# Reshaping a nanobody's grip on a cofactor-biosynthesis domain, one substitution at a time

The target is the dinitrogenase iron-molybdenum cofactor biosynthesis domain-containing protein from Desulfovibrionaceae.

Target sequence: MKIAVAARKKNNTYMVEPVFGRADLFVLVEENGNDRVVIENPYRDDTEAAGRKVAQWLIQEGVTTVLCGDVGAKTRFYLSEGGIFSGIGYDGTVDEALARFAAS

Starting nanobody: QVQLVESGGGLVQVGGSLRLSCVVSGSISRISVMGWYRQAPGKRREMVADIFNPSNIFYAGSVKGRFTISRDNAKKTSYLQMNNVKPEDTGVYYCRLISRGIYWGQGTQVTVSS

Predicted starting complex, target first:
């Protein structure tokens, strides 16, 4: 299981991004290790079709779950077509979101 | 240290063809996406093509049907075949890859002349 948290950096802390399409970065957490990868959104500056390209990228990365404040209906559709669950309604720090997800 | 080196740029006549190559060197994790972006003077850098795998390829509308992206994973190389070029294709073409980070080449100039 590999989780991608849509995020932004605030001071020295990674915070959950309220709107998926505006994410500055993603925090990728791999099930099989303690490591996490912080990567800039490679489509942050793209205007249209960015949601589909981000979704295809996350599918290719083997992501099974996205955590975010909200994910638009079109993007949720693309993610679900690739077997990615969209966890919405998350806020706070990335660590808080991961803990909440693990408890659910 | 990862380096992306573009080649194949230069002068080409309207309606002609040009093939760009991007070779990745250095120690790098699995490459998720290889792509080409371009920037014309006074404009934003724009996506030209992204290849995830042979079945998932994205093109800018302005180049679809004229340009073809491909990748050779064994050689860590991407190619951009540019056919039927137009004056608006003039610009600096940048190779980009996505691995555990985003990496850019230094760019290669393509100039389409009449």
């Amino acid at each position: 299981m590999k989780i991608a948290v849509a995020a932004r950096k605030k001071n020295n802390t990674y915070m959950v991004e309220p709107v998926f399409g505006r994410a500055d970065l993603f925090v990728l957490v791999e099930e099989n290790g303690n490591d996490r990868v912080v990567i800039e959104n490679p489509y942050r500056d793209d205007t249209e079709a960015a949601g589909r390209k981000v979704a295809q990228w996350l599918i290719q990365e083997g992501v099974t779950t996205v955590l975010c404040g909200d994910v638009g209906a079109k993007t949720r559709f693309y993610l679900s077509e690739g077997g990615i669950f969209s966890g919405i309604g998350y806020d706070g720090t990335v660590d808080e979101a991961l803990a909440r997800f693990a408890a659910s | 240290q990862v380096q992306l080196v573009e080649s194949g740029g230069g002068l080409v006549q309207v309606g002609g063809s040009l093939r760009l190559s991007c070779v990745v060197s250095g120690s790098i994790s699995r490459i998720s996406v290889m792509g080409w972006y371009r920037q014309a003077p006074g404009k934003r850098r724009e996506m030209v093509a992204d290849i995830f795998n042979p079945s998932n390829i994205f093109y800018a509308g302005s180049v679809k049907g004229r340009f073809t992206i491909s990748r050779d994973n064994a050689k860590k190389t991407s190619y951009l075949q540019m056919n039927n070029v137009k004056p608006e294709d003039t610009g600096v073409y940048y190779c980009r890859l996505i691995s555990r980070g985003i990496y850019w080449g230094q760019g290669t100039q393509v100039t389409v002349s009449s």

Every structure and every binding outcome below was computed; no measured affinities support them.

## R96→S

The R96→S mutant was a much poorer predicted binder than the reference, meaning the best design so far, which here was the starting nanobody. Residues are numbered sequentially along each chain. Binder R96 sits in CDR3, where its side chain hydrogen-bonded to the backbone of target P42, in a loop. For the serine mutant, the modelling gave no reliable placement on the target, so no new contacts can be read. Serine is polar too, but much shorter and uncharged, and it probably could not replace arginine's reach to that loop. The reference stayed as it was.

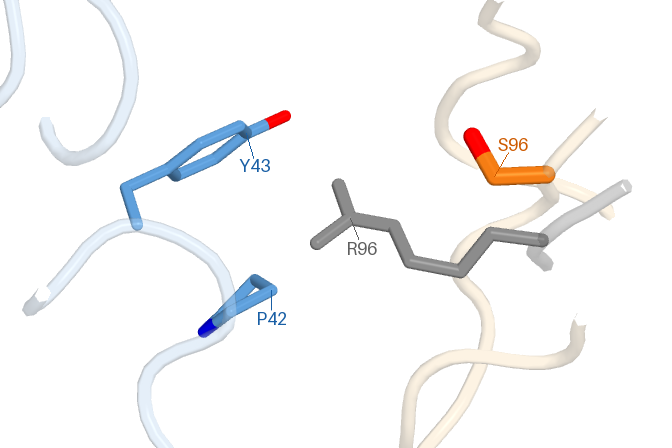
Close-up of R96→S near target residues P42 and Y43, with the old side chain in gray, the new one in orange and the target in blue. These views use one predicted model apiece and draw its polar contacts as dashes; the description keeps to bonds found in a majority of the models.

## F52→H

With histidine at position 52, the nanobody was predicted to bind more weakly than the reference. F52, in CDR2, lay against target Y43, Q56, W57 and Q60, a largely helical patch with two aromatic residues, while its own backbone hydrogen-bonded to Q60. The mutant's position on the target could not be modelled with confidence. Histidine keeps a ring, but a smaller and more polar one, which likely suits this patch less well than phenylalanine. The starting design remained the reference.

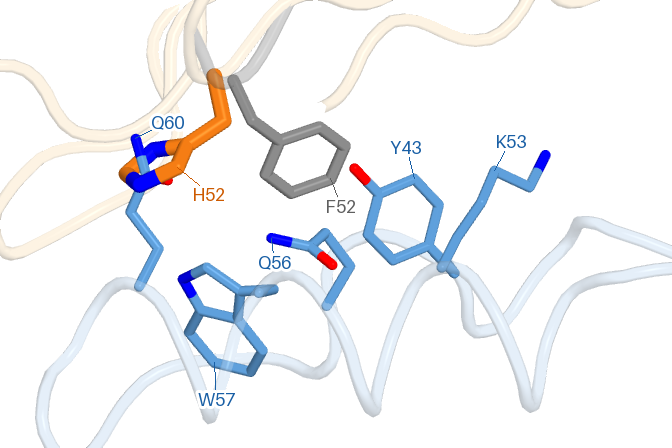
Close-up of F52→H, laid onto the earlier design's pose, near target residues Y43, K53, Q56, W57 and Q60.

## F52→I

The modelled interaction got weaker when isoleucine took the same CDR2 position. The residue being replaced was again F52, with its contacts to Y43, Q56, W57 and Q60. Isoleucine is just as greasy but has no aromatic ring, and no trustworthy pose emerged for the mutant. A plausible reading is that hydrophobicity alone is not enough here, and that a flat ring is useful beside Y43 and W57. The reference did not change.

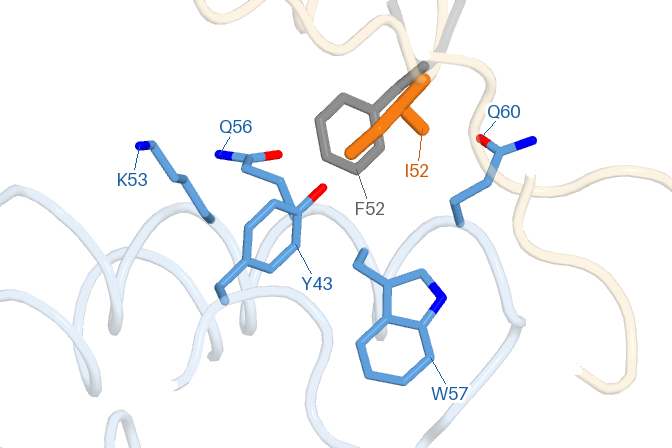
Close-up of F52→I near target residues Y43, K53, Q56, W57 and Q60.

## F52→Y

Tyrosine at position 52 made a much poorer predicted binder. This substitution keeps the aromatic ring of F52 and adds a hydroxyl group. Even so, the model could not settle on a binding pose, so the fate of the contacts with Y43, Q56, W57 and Q60 is unknown. The added polar group may be unwelcome where phenylalanine presented only a hydrophobic ring. The starting nanobody was kept as the reference.

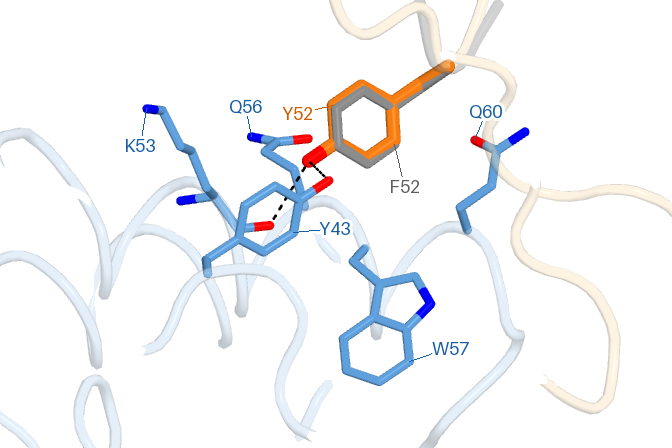
Close-up of F52→Y near target residues Y43, K53, Q56, W57 and Q60.

## S32→T

This mutant was a poorer predicted binder than the reference. S32 belongs to CDR1 and met the target's helix in two ways: its backbone hydrogen-bonded to Q60, and the residue also formed a hydrogen bond with E61. Threonine keeps the hydroxyl but adds a methyl group. Since the mutant had no dependable pose, neither bond can be followed. The extra bulk may have disturbed a tight spot. The substitution was not carried forward.

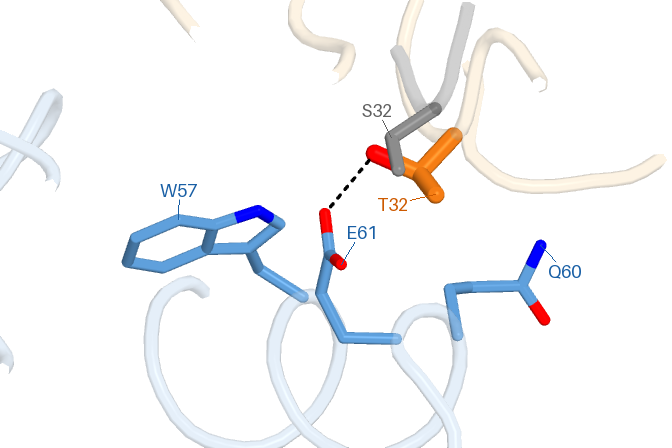
Close-up of S32→T near target residues W57, Q60 and E61.

## G101→S

The G101→S mutant was predicted to bind about as well as the reference. In CDR3, G101 had only a slight contact with target I39, in a strand, and the serine that replaced it had the same slight contact. A small polar side chain therefore seems to be tolerated here, probably because little depends on this position. With no gain to carry forward, the starting design stayed the reference.

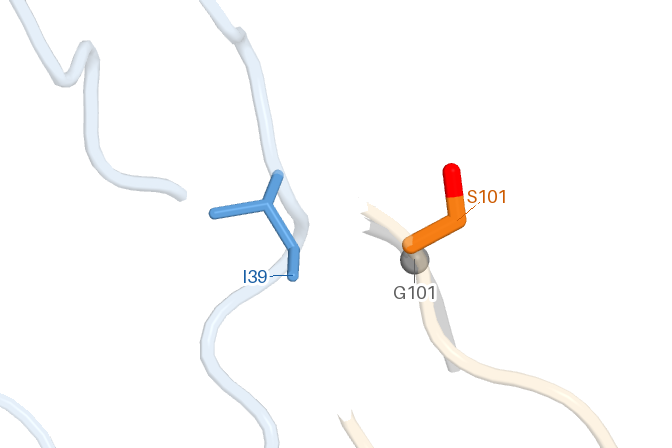
Close-up of G101→S near target residue I39.

## S32→G

Glycine at position 32 was predicted to bind far more weakly. In the reference, S32 in CDR1 hydrogen-bonded to E61 and, through its backbone, to Q60. Glycine has no side chain, so it cannot offer a hydroxyl to this polar stretch of helix, and it also makes the backbone more flexible. Either change could have contributed. The model found no convincing placement for the mutant, and the reference was unchanged.

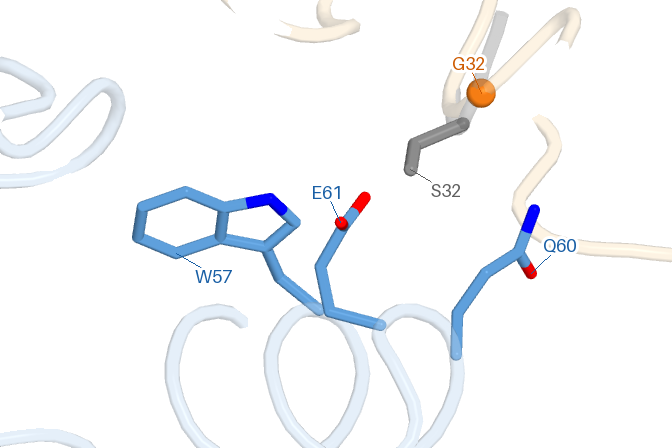
Close-up of S32→G near target residues W57, Q60 and E61.

## I98→Y

The modelled interaction became much weaker with tyrosine at position 98. I98, in CDR3, had rested against target P42 and W57, a hydrophobic pairing of loop and helix. Tyrosine is larger and carries a hydroxyl, and the mutant could not be placed reliably on the target. Its size and added polarity may both be a poor match for the space that isoleucine filled. The starting nanobody remained the reference.

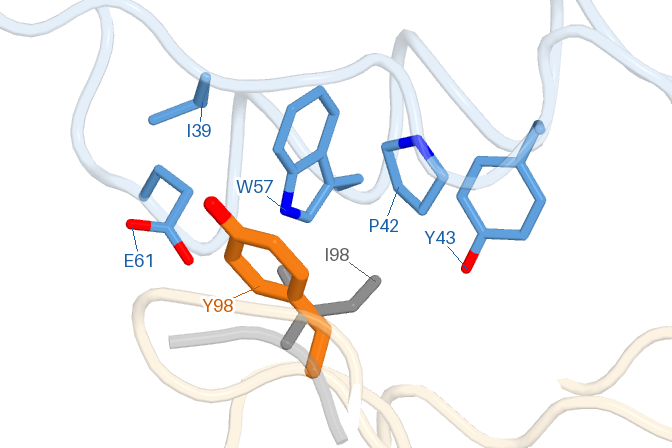
Close-up of I98→Y near target residues I39, P42, Y43, W57 and E61.

## I102→L

The I102→L mutant was a better predicted binder and became the new reference. I102, in CDR3, touched target E40 and P42, and L102 touched the same two residues. The listed difference was elsewhere: binder I98 gained a contact with target Y43. Leucine has the same size and greasiness as isoleucine but a different branching, which may have let the loop settle slightly differently and brought I98 closer to Y43.

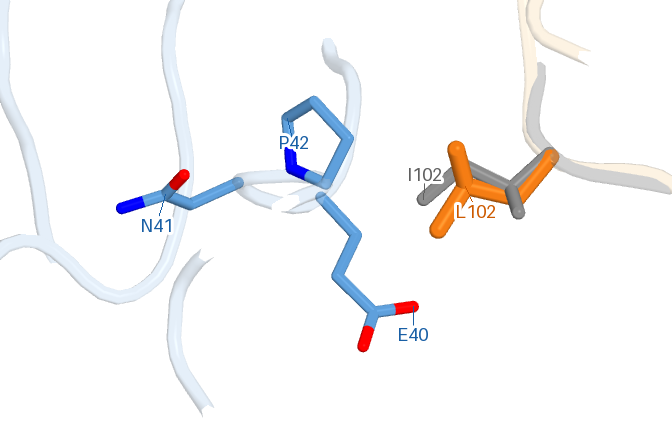
Close-up of I102→L near target residues E40, N41 and P42.

## R30→H

Built on the I102→L design, this mutant was predicted to bind more tightly, and it became the reference in turn. R30 is in CDR1. In the starting design it formed a salt bridge with target E61, but in the I102→L reference it only grazed Q60 and E61. H30 did no more than graze E61. The contacts do not explain the improvement, so its cause remains open.

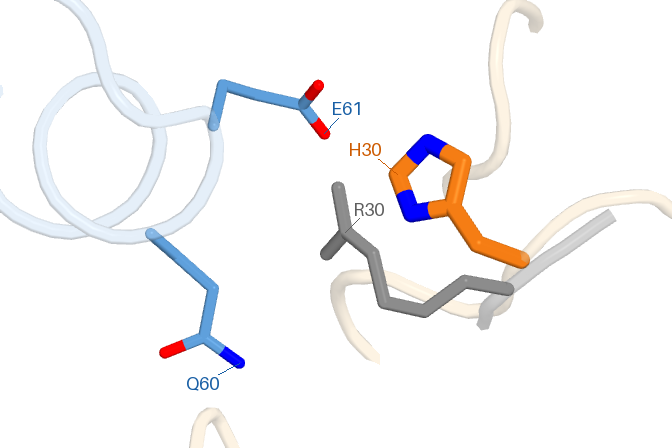
Close-up of R30→H near target residues Q60 and E61.

## F52→W

Tryptophan at position 52 gave a poorer predicted binder. In the current reference, F52 lay against Y43, K53, Q56 and W57, with its backbone hydrogen-bonded to Q60. W52 kept that bond and touched K53, Q56 and Q60, but lost Y43 and W57. Nearby, binder V33 gained W57, M47 gained K53, and F58 exchanged R52 for E48. The larger ring system probably fitted less well between the target's two aromatics, and the new contacts did not make up for it. The reference kept its phenylalanine.

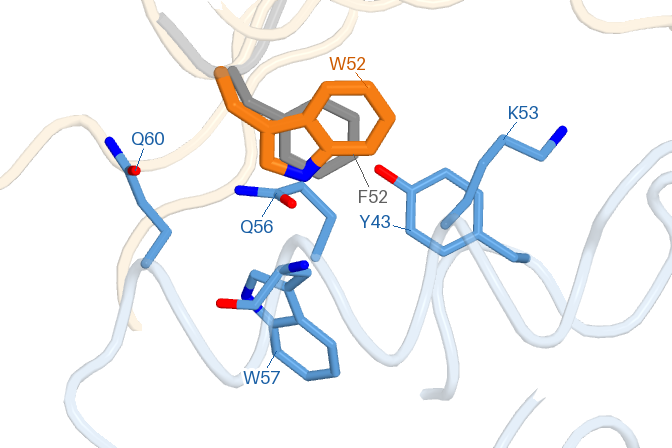
Close-up of F52→W near target residues Y43, K53, Q56, W57 and Q60.

## I98→P

Proline at position 98 was predicted to bind far more weakly than the reference. By this stage I98 was in contact with P42, Y43 and W57. Proline is also nonpolar, but it is smaller and stiffens the backbone, which may have kept CDR3 from its earlier shape. No reliable pose was obtained, so this remains a guess. The substitution was dropped.

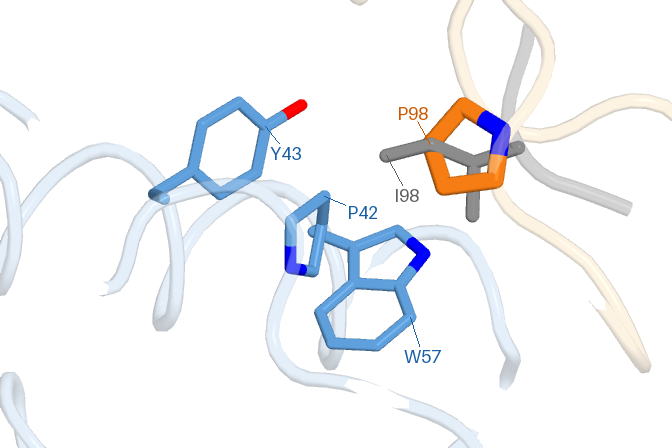
Close-up of I98→P near target residues P42, Y43 and W57.

## F52→Q

The F52→Q mutant was a much poorer predicted binder. It was also modelled in a different pose: Q52 no longer met Y43, K53, Q56 and W57, but lay against target F85, F101 and S104, with a hydrogen bond to S104. Glutamine is polar and has no ring, so it probably could not hold the original site as phenylalanine did. The reference stayed in place.

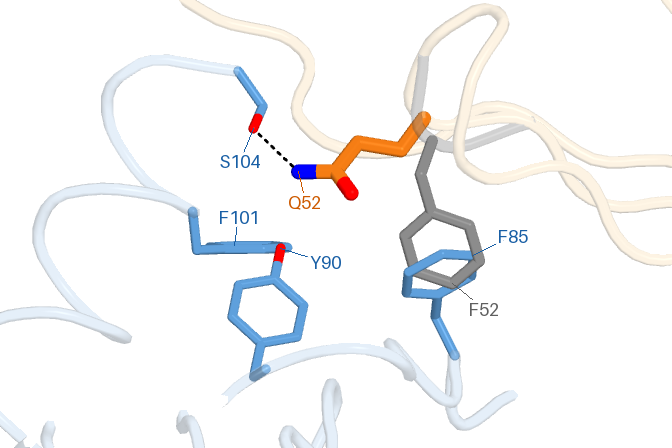
Close-up of F52→Q, with the old binder laid onto the new pose, near target residues F85, Y90, F101 and S104.

## L102→I

Returning position 102 to isoleucine, now alongside H30, weakened the modelled interaction. Both side chains touched E40 and P42, so the direct contacts show no difference. What disappeared was a hydrogen bond from the backbone of binder G61 to target E48. That loss may be part of the reason, though it lies away from the substitution. L102 was retained.

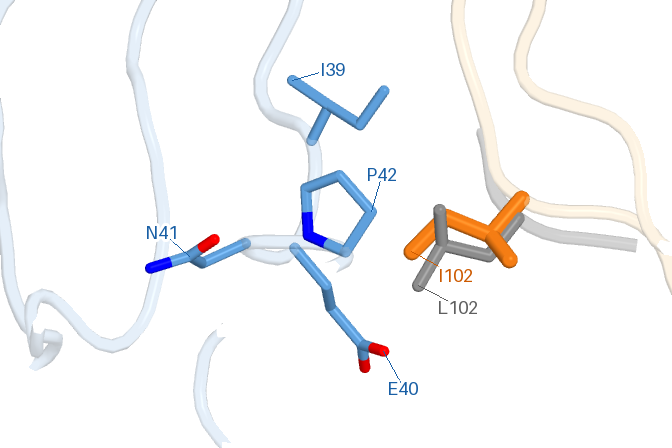
Close-up of L102→I near target residues I39, E40, N41 and P42.

## D50→G

This mutant was predicted to bind much more weakly. D50, in CDR2, lay against target Y43, although its negative charge was also close to that of D46. Glycine removes the unfavorable charge pairing but also the whole side chain, and no dependable pose resulted. The contact with Y43 was probably worth more than the relief from repulsion. The reference was unchanged.

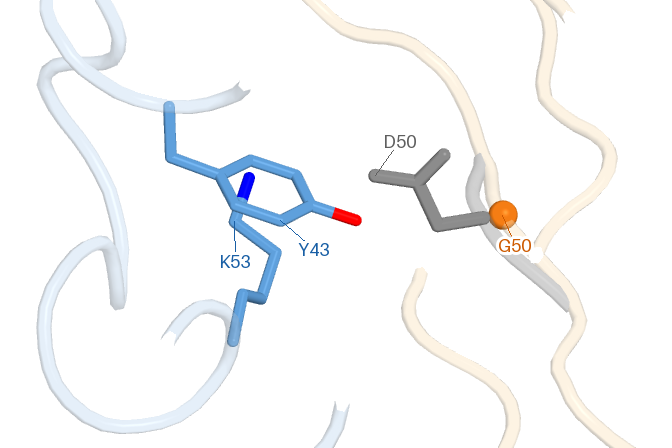
Close-up of D50→G, laid onto the earlier design's pose, near target residues Y43 and K53.

## R100→N

The R100→N mutant was a better predicted binder and replaced the reference. R100, in CDR3, lay against target V37 but held its positive charge near that of K2. N100 had only light contact with V37 and I39, while binder L102 gained I39. Two hydrogen bonds vanished: binder Y37 to D46, and the backbone of G61 to E48. Removing the like-charge clash is the likeliest benefit, and it apparently outweighed those losses.

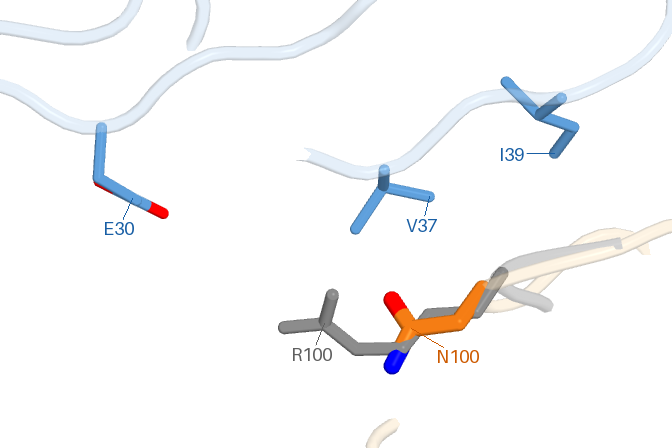
Close-up of R100→N near target residues E30, V37 and I39.

## The final design

The best design carries I102→L, R30→H and R100→N, and is predicted to bind far more tightly than the starting nanobody.

Final nanobody: QVQLVESGGGLVQVGGSLRLSCVVSGSISHISVMGWYRQAPGKRREMVADIFNPSNIFYAGSVKGRFTISRDNAKKTSYLQMNNVKPEDTGVYYCRLISNGLYWGQGTQVTVSS

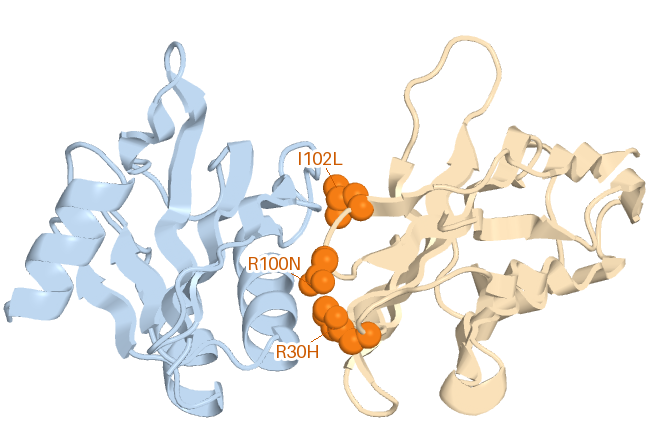
The whole final complex, with the target in pale blue, the binder in pale orange and the side chains that differ from the start as orange spheres.

## What this target wants from a binder

The predictions favor a hydrophobic center framed by polar contacts. At position 52 they favor phenylalanine, set against Y43, K53, Q56, W57 and Q60: histidine, isoleucine, tyrosine, tryptophan and glutamine all did worse. Position 98 favors isoleucine beside P42, Y43 and W57, over bulkier tyrosine or rigid proline. Position 102 favors leucine over isoleucine, a preference seen in two backgrounds, though the direct contacts do not explain it.

Around that center, the predictions favor arginine at 96 for the backbone of P42, aspartate at 50 for Y43, and serine at 32 for E61. Serine did better than both the bulkier threonine and the bare glycine. Histidine was preferred to arginine at 30, for reasons that remain unclear.

What to avoid is a positive charge near K2, a polar side chain in place of F52, and the loss of the side chain at 32 or 50. Position 101 looks tolerant of a small change. N53, N56 and F58 also touch the helix in the final model, but they were never varied, so their importance is untested.